Client: The target is a bacterial four-helix bundle protein: MTIKTKFDLEERTTEFAKSVIHLCKTLPFSPINERLISQLVGAAGSIGANYREANDALGKKDFLQRMRISRREAKETIHWLELIAEANENKRQEIELLYQEATELKKILSAIINKTEAINQSIS

The starting design is a 65-residue minibinder: MTYMKKLIIEVYKEFLELISKLYPDKSKEEIKKKGEEDYNLMKNNPEGMVIMIEIIEELKKKLKQ

This is the structural model for those sequences.
């Protein structure tokens, strides 16, 4: 719950995905939830996976490609959280906390992408 | 060197340039001390770099005023 105080984004994205998994374990099995859980867990886990790939990139192009995928996965996670909240109103408060964190992760990833896009040839 | 490390270095350089422009009366030692503290936050931590990016954008606004 101390996500705002962490300075290791690899760890922060992993902890977010773990929190999503924890939520999903509490949801009843139903055709709707099975579909939503599959989509949500995939997107949430992919945020950190692609961020970690970006951290290994040697050039700007590969770095941006992976960062943009990570941000896209954060956007998709937000979408699936909105839908899973609709299907599971009794969990709305917990889902709202995850929604807020996914939104913050998206903002962080966007700041890095925007800065990288603004930097000219001098860094490459 | 990975691209993330190159980006962190560039952000640090930009921060120091802005501080020098905004606070020309500050001693070099005061600027260097603050810069070292902020560089240590971000040198192996991209989340610290994001904080620095946000600071840089605020400093740019002050410079335009």

Where does it sit?

Consultant: Every structure and outcome here comes from prediction, and none is measured. The binder's first helix lies against target Y51, F63, K115, T116 and the loop around A57. Its third helix and the preceding loop meet target F7, R12, Y51 and the helical face from I108 to K115.

Client: What happens with Y3T+I53H in the binder?

Consultant: Y3, in the first helix, rests against target G59, K60, F63 and T116, and shares a backbone hydrogen bond with A57. I53, in the third helix, touches target K115. The pair is expected to hurt badly relative to the parent, meaning the best design so far. No reliable pose emerges, and neither replacement can be blamed alone.

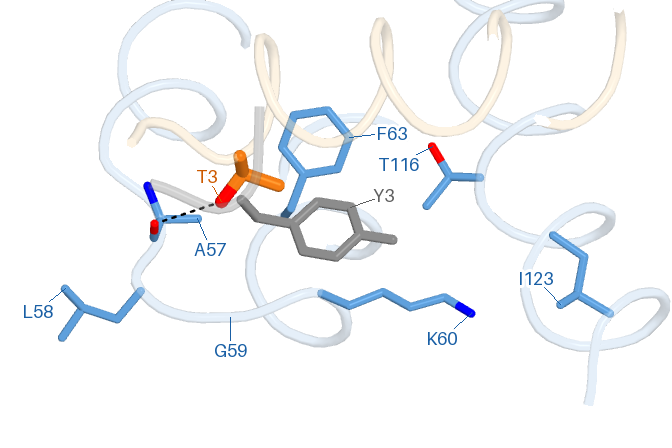
Y3T is shown near target A57, K60, F63 and T116, with the old side chain gray, the new one orange and target residues blue. In every panel, a dashed line is a polar contact in that particular model; the discussion ignores those that don't recur across predictions.

Client: What about P46W?

Consultant: P46, in the third helix, lies against target Y51. This candidate is expected to hurt. Tryptophan reaches target D8, L9, R12 and I108 and hydrogen-bonds to the F7 backbone. Those added contacts don't explain the setback, though the large ring may crowd this spot.

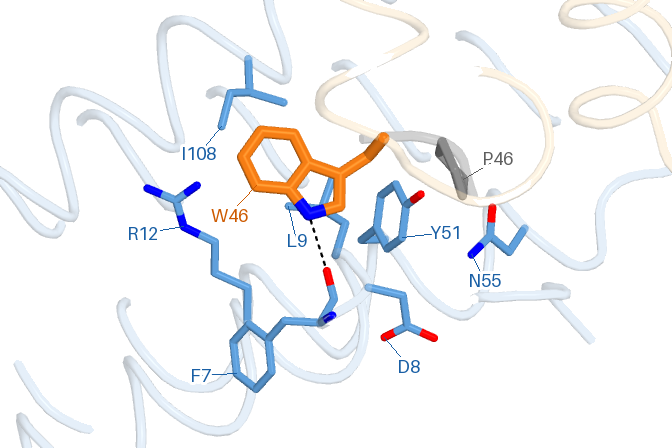
P46W is shown with target F7, D8, L9, R12, Y51 and I108.

Client: And Y3F?

Consultant: This removes just the hydroxyl from the ring lying against target G59, K60, F63 and T116. It is expected to make little difference, so the parent stays. Phenylalanine keeps those contacts and the backbone bond to target A57, suggesting that the hydroxyl is dispensable.

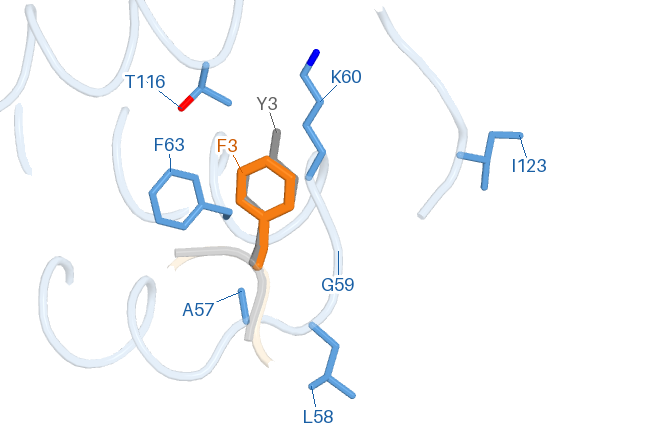
Y3F is shown among target A57, G59, K60, F63 and T116.

Client: How does P46A+I53M fare?

Consultant: P46 touches target Y51, and I53 touches target K115. Together the replacements are expected to help, and this candidate becomes the parent. A46 meets target L9, M53 spans target A111 and K115, and binder E47 now nestles against its salt-bridge partner, target R12. Alanine and methionine both suit helices and may let this one settle more comfortably, but their contributions can't be separated.

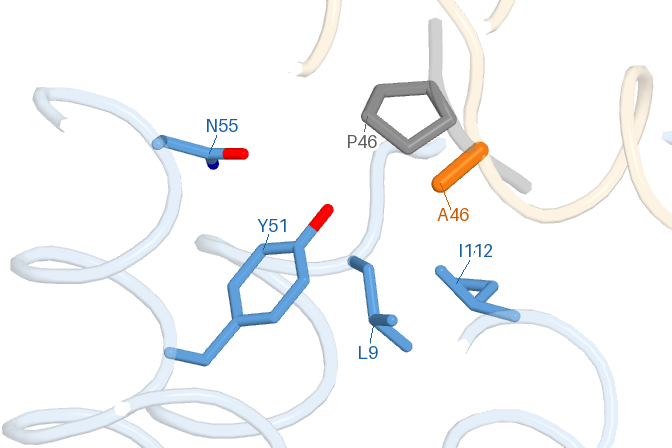
P46A is shown with target L9, Y51, N55 and I112.

Client: What does Y3F+M4L do?

Consultant: Y3 sits in its niche by target F63, here also reaching I123, while binder M4 touches target Y51 and F63. No real change is expected, and neither replacement is kept. F3 preserves the tyrosine's contacts, but L4 retains only target F63. Binder L7, A46 and E47 also lose their packing against target F63, L9 and R12, respectively, so these contacts appear to have some slack.

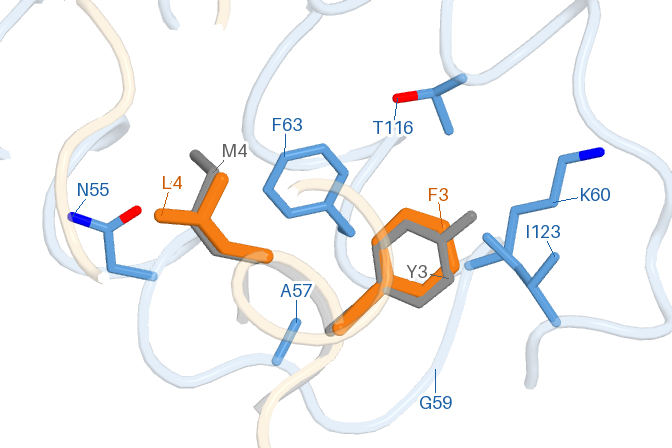
Y3F+M4L is shown with target N55, A57, K60, F63 and T116.

Client: And L7N+V11W?

Consultant: Both are in the first helix, L7 against target F63 and V11 against target K115. This pair is expected to hurt severely. The binder shifts, with W11 leaning on target I119 and N7 only grazing it. New contacts form, including binder T2 with target D56 and binder A46 with target Y51, but binder M4 leaves Y51 and binder E14 loses its salt bridge to target K115. A polar group and a bulky ring together probably disrupt the fit of this nonpolar face.

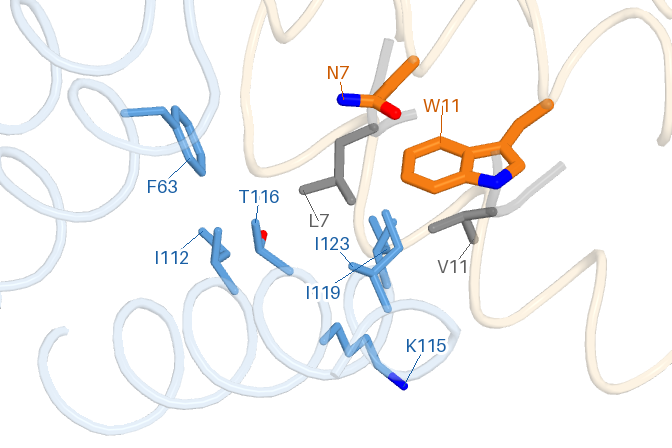
L7N+V11W is shown with target F63, I112, K115 and I119.

Client: What about G48Y?

Consultant: G48 is in the third helix and has no consistent contact with the target. The replacement is expected to help, and it joins the parent. Y48 has no consistent contact either, and binder V11 loses touch with target K115, so the interface doesn't explain the gain. Replacing a flexible glycine may steady the helix.

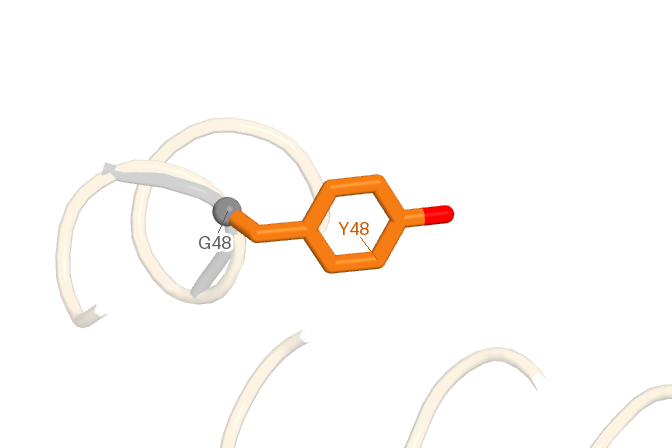
G48Y is shown with no target residue close enough to draw.

Client: How about N44H+M53Y?

Consultant: N44, in the second helix, brushes target D8, and M53 lies on target A111 and K115. The combination is expected to hurt a great deal. H44 grazes target F7 and D8, and Y53 keeps methionine's partners. However, binder N45 loses its hydrogen bond to the target F7 backbone and its contact with D8. Either new ring might unsettle that loop's grip.

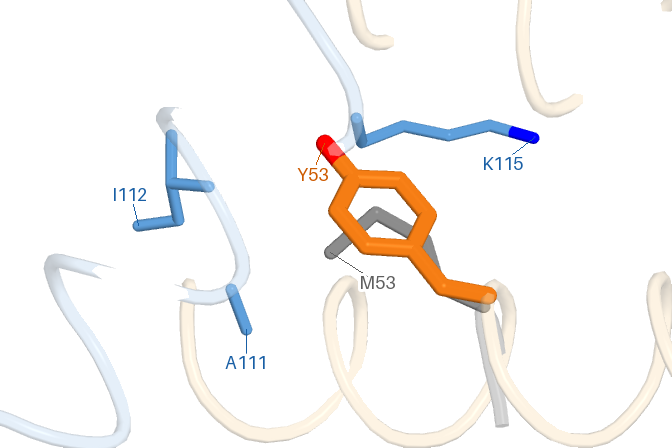
M53Y is shown beside target A111, I112 and K115.

Client: What comes of Y3E+A46L?

Consultant: Y3 fills the niche lined by target G59, K60, F63, T116 and I123, while A46 only skims target L9, Y51 and I112. This candidate is expected to hurt badly, and it has no dependable pose. Glutamate probably substitutes poorly for an aromatic ring, even with target K60 nearby, though leucine could contribute too.

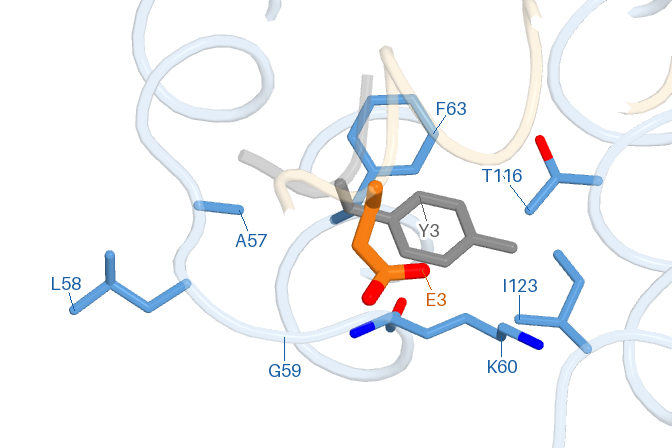
Y3E is shown with target G59, K60, F63, T116 and I123.

Client: And Y3G+N44F?

Consultant: Y3 occupies that same niche, and N44 lightly touches target D8. These replacements are expected to hurt greatly. The binder cannot be placed with confidence, so there are no new contacts to read. Glycine removes the ring and may loosen the helix, but an effect of F44 can't be excluded.

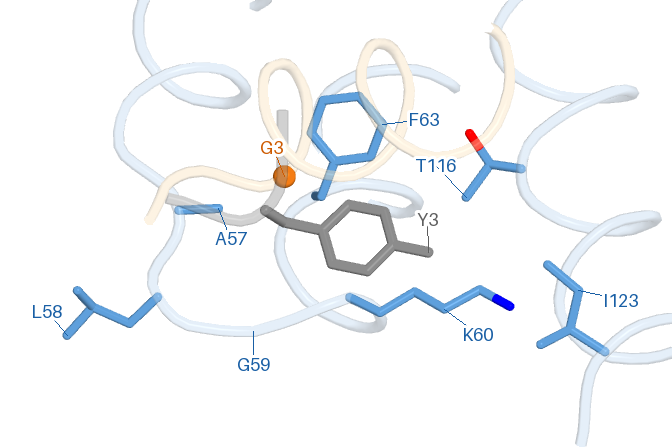
Y3G is shown with target A57, K60, F63 and T116.

Client: What does E10G+N45Y do?

Consultant: E10, in the first helix, lies against target I119 and I123. N45, in the loop, touches target D8 and hydrogen-bonds to the F7 backbone. Changing both is expected to hurt. G10 loses the glutamate's contacts, while Y45 rests on target F7 and D8 without the hydrogen bond. Binder E47 bonds to that backbone instead, and both it and binder Y48 touch F7. This apparently fails to offset the lost interactions or the cost of glycine in a helix.

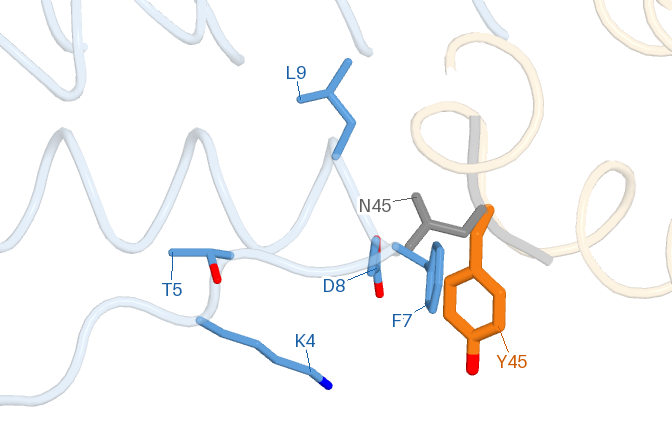
N45Y is shown with target K4, T5, F7, D8 and L9.

Client: What about Y3F on the present parent?

Consultant: Y3 still contacts target G59, K60, F63, T116 and I123, with its backbone bonded to A57. The swap is expected to be neutral and isn't adopted. F3 reproduces all of this, again suggesting that the ring does the work.

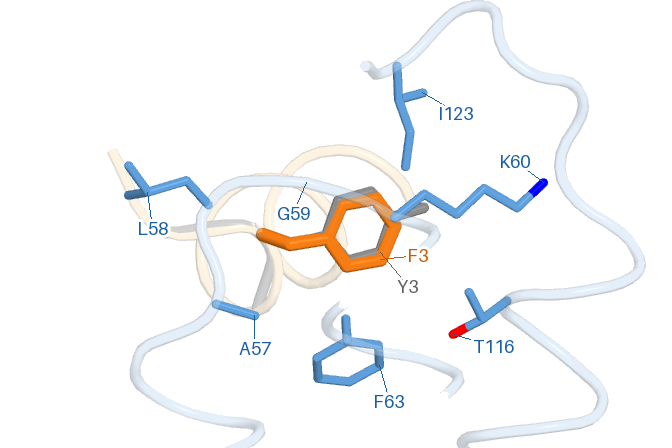
Y3F is shown near target A57, F63, T116 and I123.

Client: How does E14G+E54N turn out?

Consultant: E14, in the first helix, forms a salt bridge with target K115, while E54, in the third, has no regular partner on the target. The pair is expected to hurt sharply. Neither new residue holds a target contact, and binder N45 slips off target D8. Losing the charge pair is a plausible cause, but glycine and asparagine also favor helices less than glutamate does.

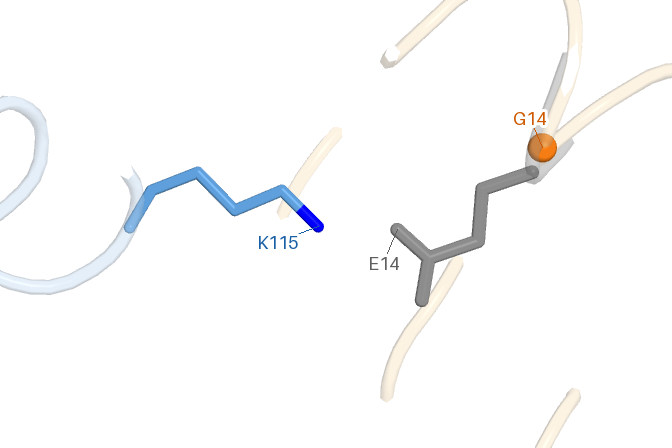
E14G is shown with target K115.

Client: And L16I+D25E?

Consultant: Neither L16, in the first helix, nor D25, in a loop, steadily touches the target. The candidate is expected to perform much like the parent, which stays. The new residues also remain off the interface, and such conservative swaps are probably easy to accommodate. Binder N45 loses its bond to the target F7 backbone, so that bond alone seems not to be decisive.

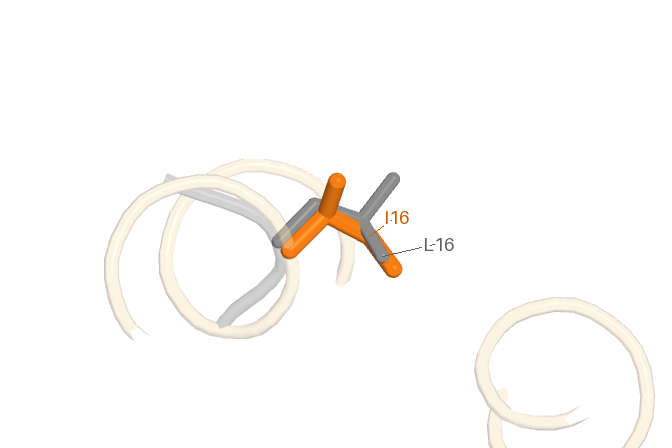
L16I is shown with no target residue within drawing range.

Client: What about Y3F+E47I?

Consultant: Y3 is in its niche beside target F63. E47, in the third helix, forms a salt bridge with target R12 and touches I108. This is expected to neither help nor hurt, and the parent is retained. F3 keeps the ring's contacts and adds target S124, I47 meets target L9, and binder Y48 reaches target T5. The new packing may compensate for the salt bridge, or that bridge may contribute little.

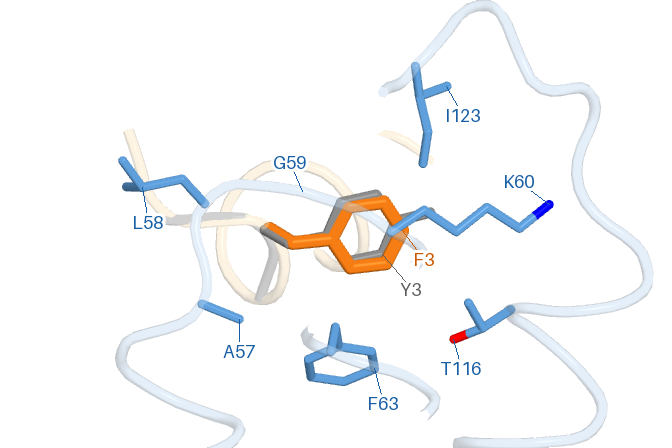
Y3F is shown with target G59, K60, F63 and I123.

Client: How does N44K+M53I fare?

Consultant: N44 grazes target D8, and M53 covers target A111 and K115. The pair is expected to help, and both are carried forward. K44 still only brushes target D8, the restored I53 touches K115, and binder V11 regains its contact with that lysine. Attraction between K44 and the acidic target D8 could contribute, although no salt bridge appears and neither replacement is examined alone.

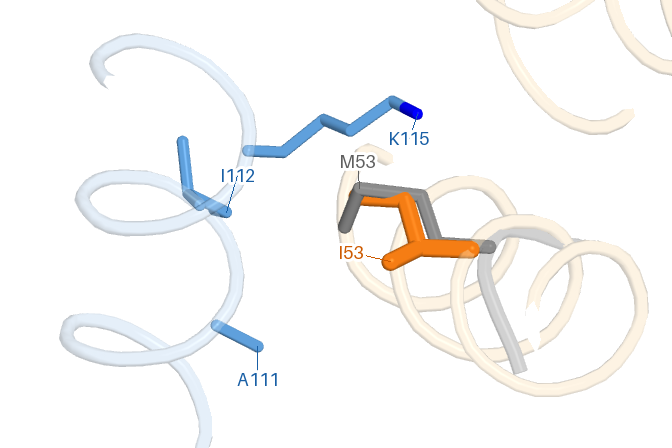
M53I is shown beside target A111, I112 and K115.

Client: And Y3S?

Consultant: Y3 lies against target G59, K60, F63 and T116, with the backbone bond to A57. Serine is expected to hurt severely. It keeps that bond and the F63 contact, and adds hydrogen bonds to the target backbone at L58, G59 and K60. But the ring's other packing disappears, and contacts rearrange elsewhere, with binder L7 trading target F63 for K115. As a lone replacement, this is the clearest sign that extra hydrogen bonds probably cannot stand in for the ring's broad surface.

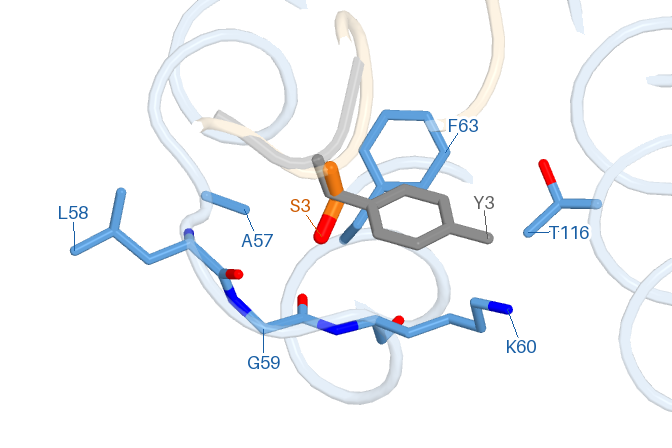
Y3S is shown with target A57, L58, G59, K60 and F63.

Client: Which design comes out best overall?

Consultant: The one carrying N44K+P46A+G48Y, with position 53 back at isoleucine: MTYMKKLIIEVYKEFLELISKLYPDKSKEEIKKKGEEDYNLMKKNAEYMVIMIEIIEELKKKLKQ

It is predicted to be far better than the starting design, and its interface is modelled with confidence.

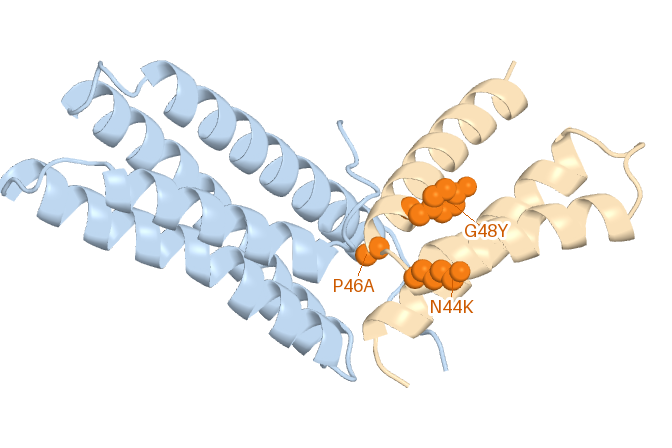
The whole final complex is shown with the target pale blue, the binder pale orange and side chains that differ from the start as orange spheres.

Client: So what does this target want from a binder?

Consultant: The predictions favor an aromatic ring at binder position 3, either tyrosine or phenylalanine, against target G59, K60, F63 and T116. Along the same helix, they favor moderately sized nonpolar residues at 4, 7 and 11, with glutamate at 10 against target I119 and I123 and at 14 paired with target K115.

In the third helix, nonpolar M49, V50 and I53 cover target A111, I112 and K115. Position 46 seems best kept small, 47 tolerates glutamate or isoleucine, and 48 does better with tyrosine than glycine, perhaps for the fold's sake. Just before that helix, the best design has K44 near target D8 and N45 bonded to the target backbone at F7 and L9.

The clearest things to avoid are serine at 3 and tryptophan at 46. With less certainty, because they come in paired replacements, the predictions also disfavor other small or charged residues at 3, asparagine at 7, glycine at 10 or 14, and aromatic rings at 11, 44, 45 or 53.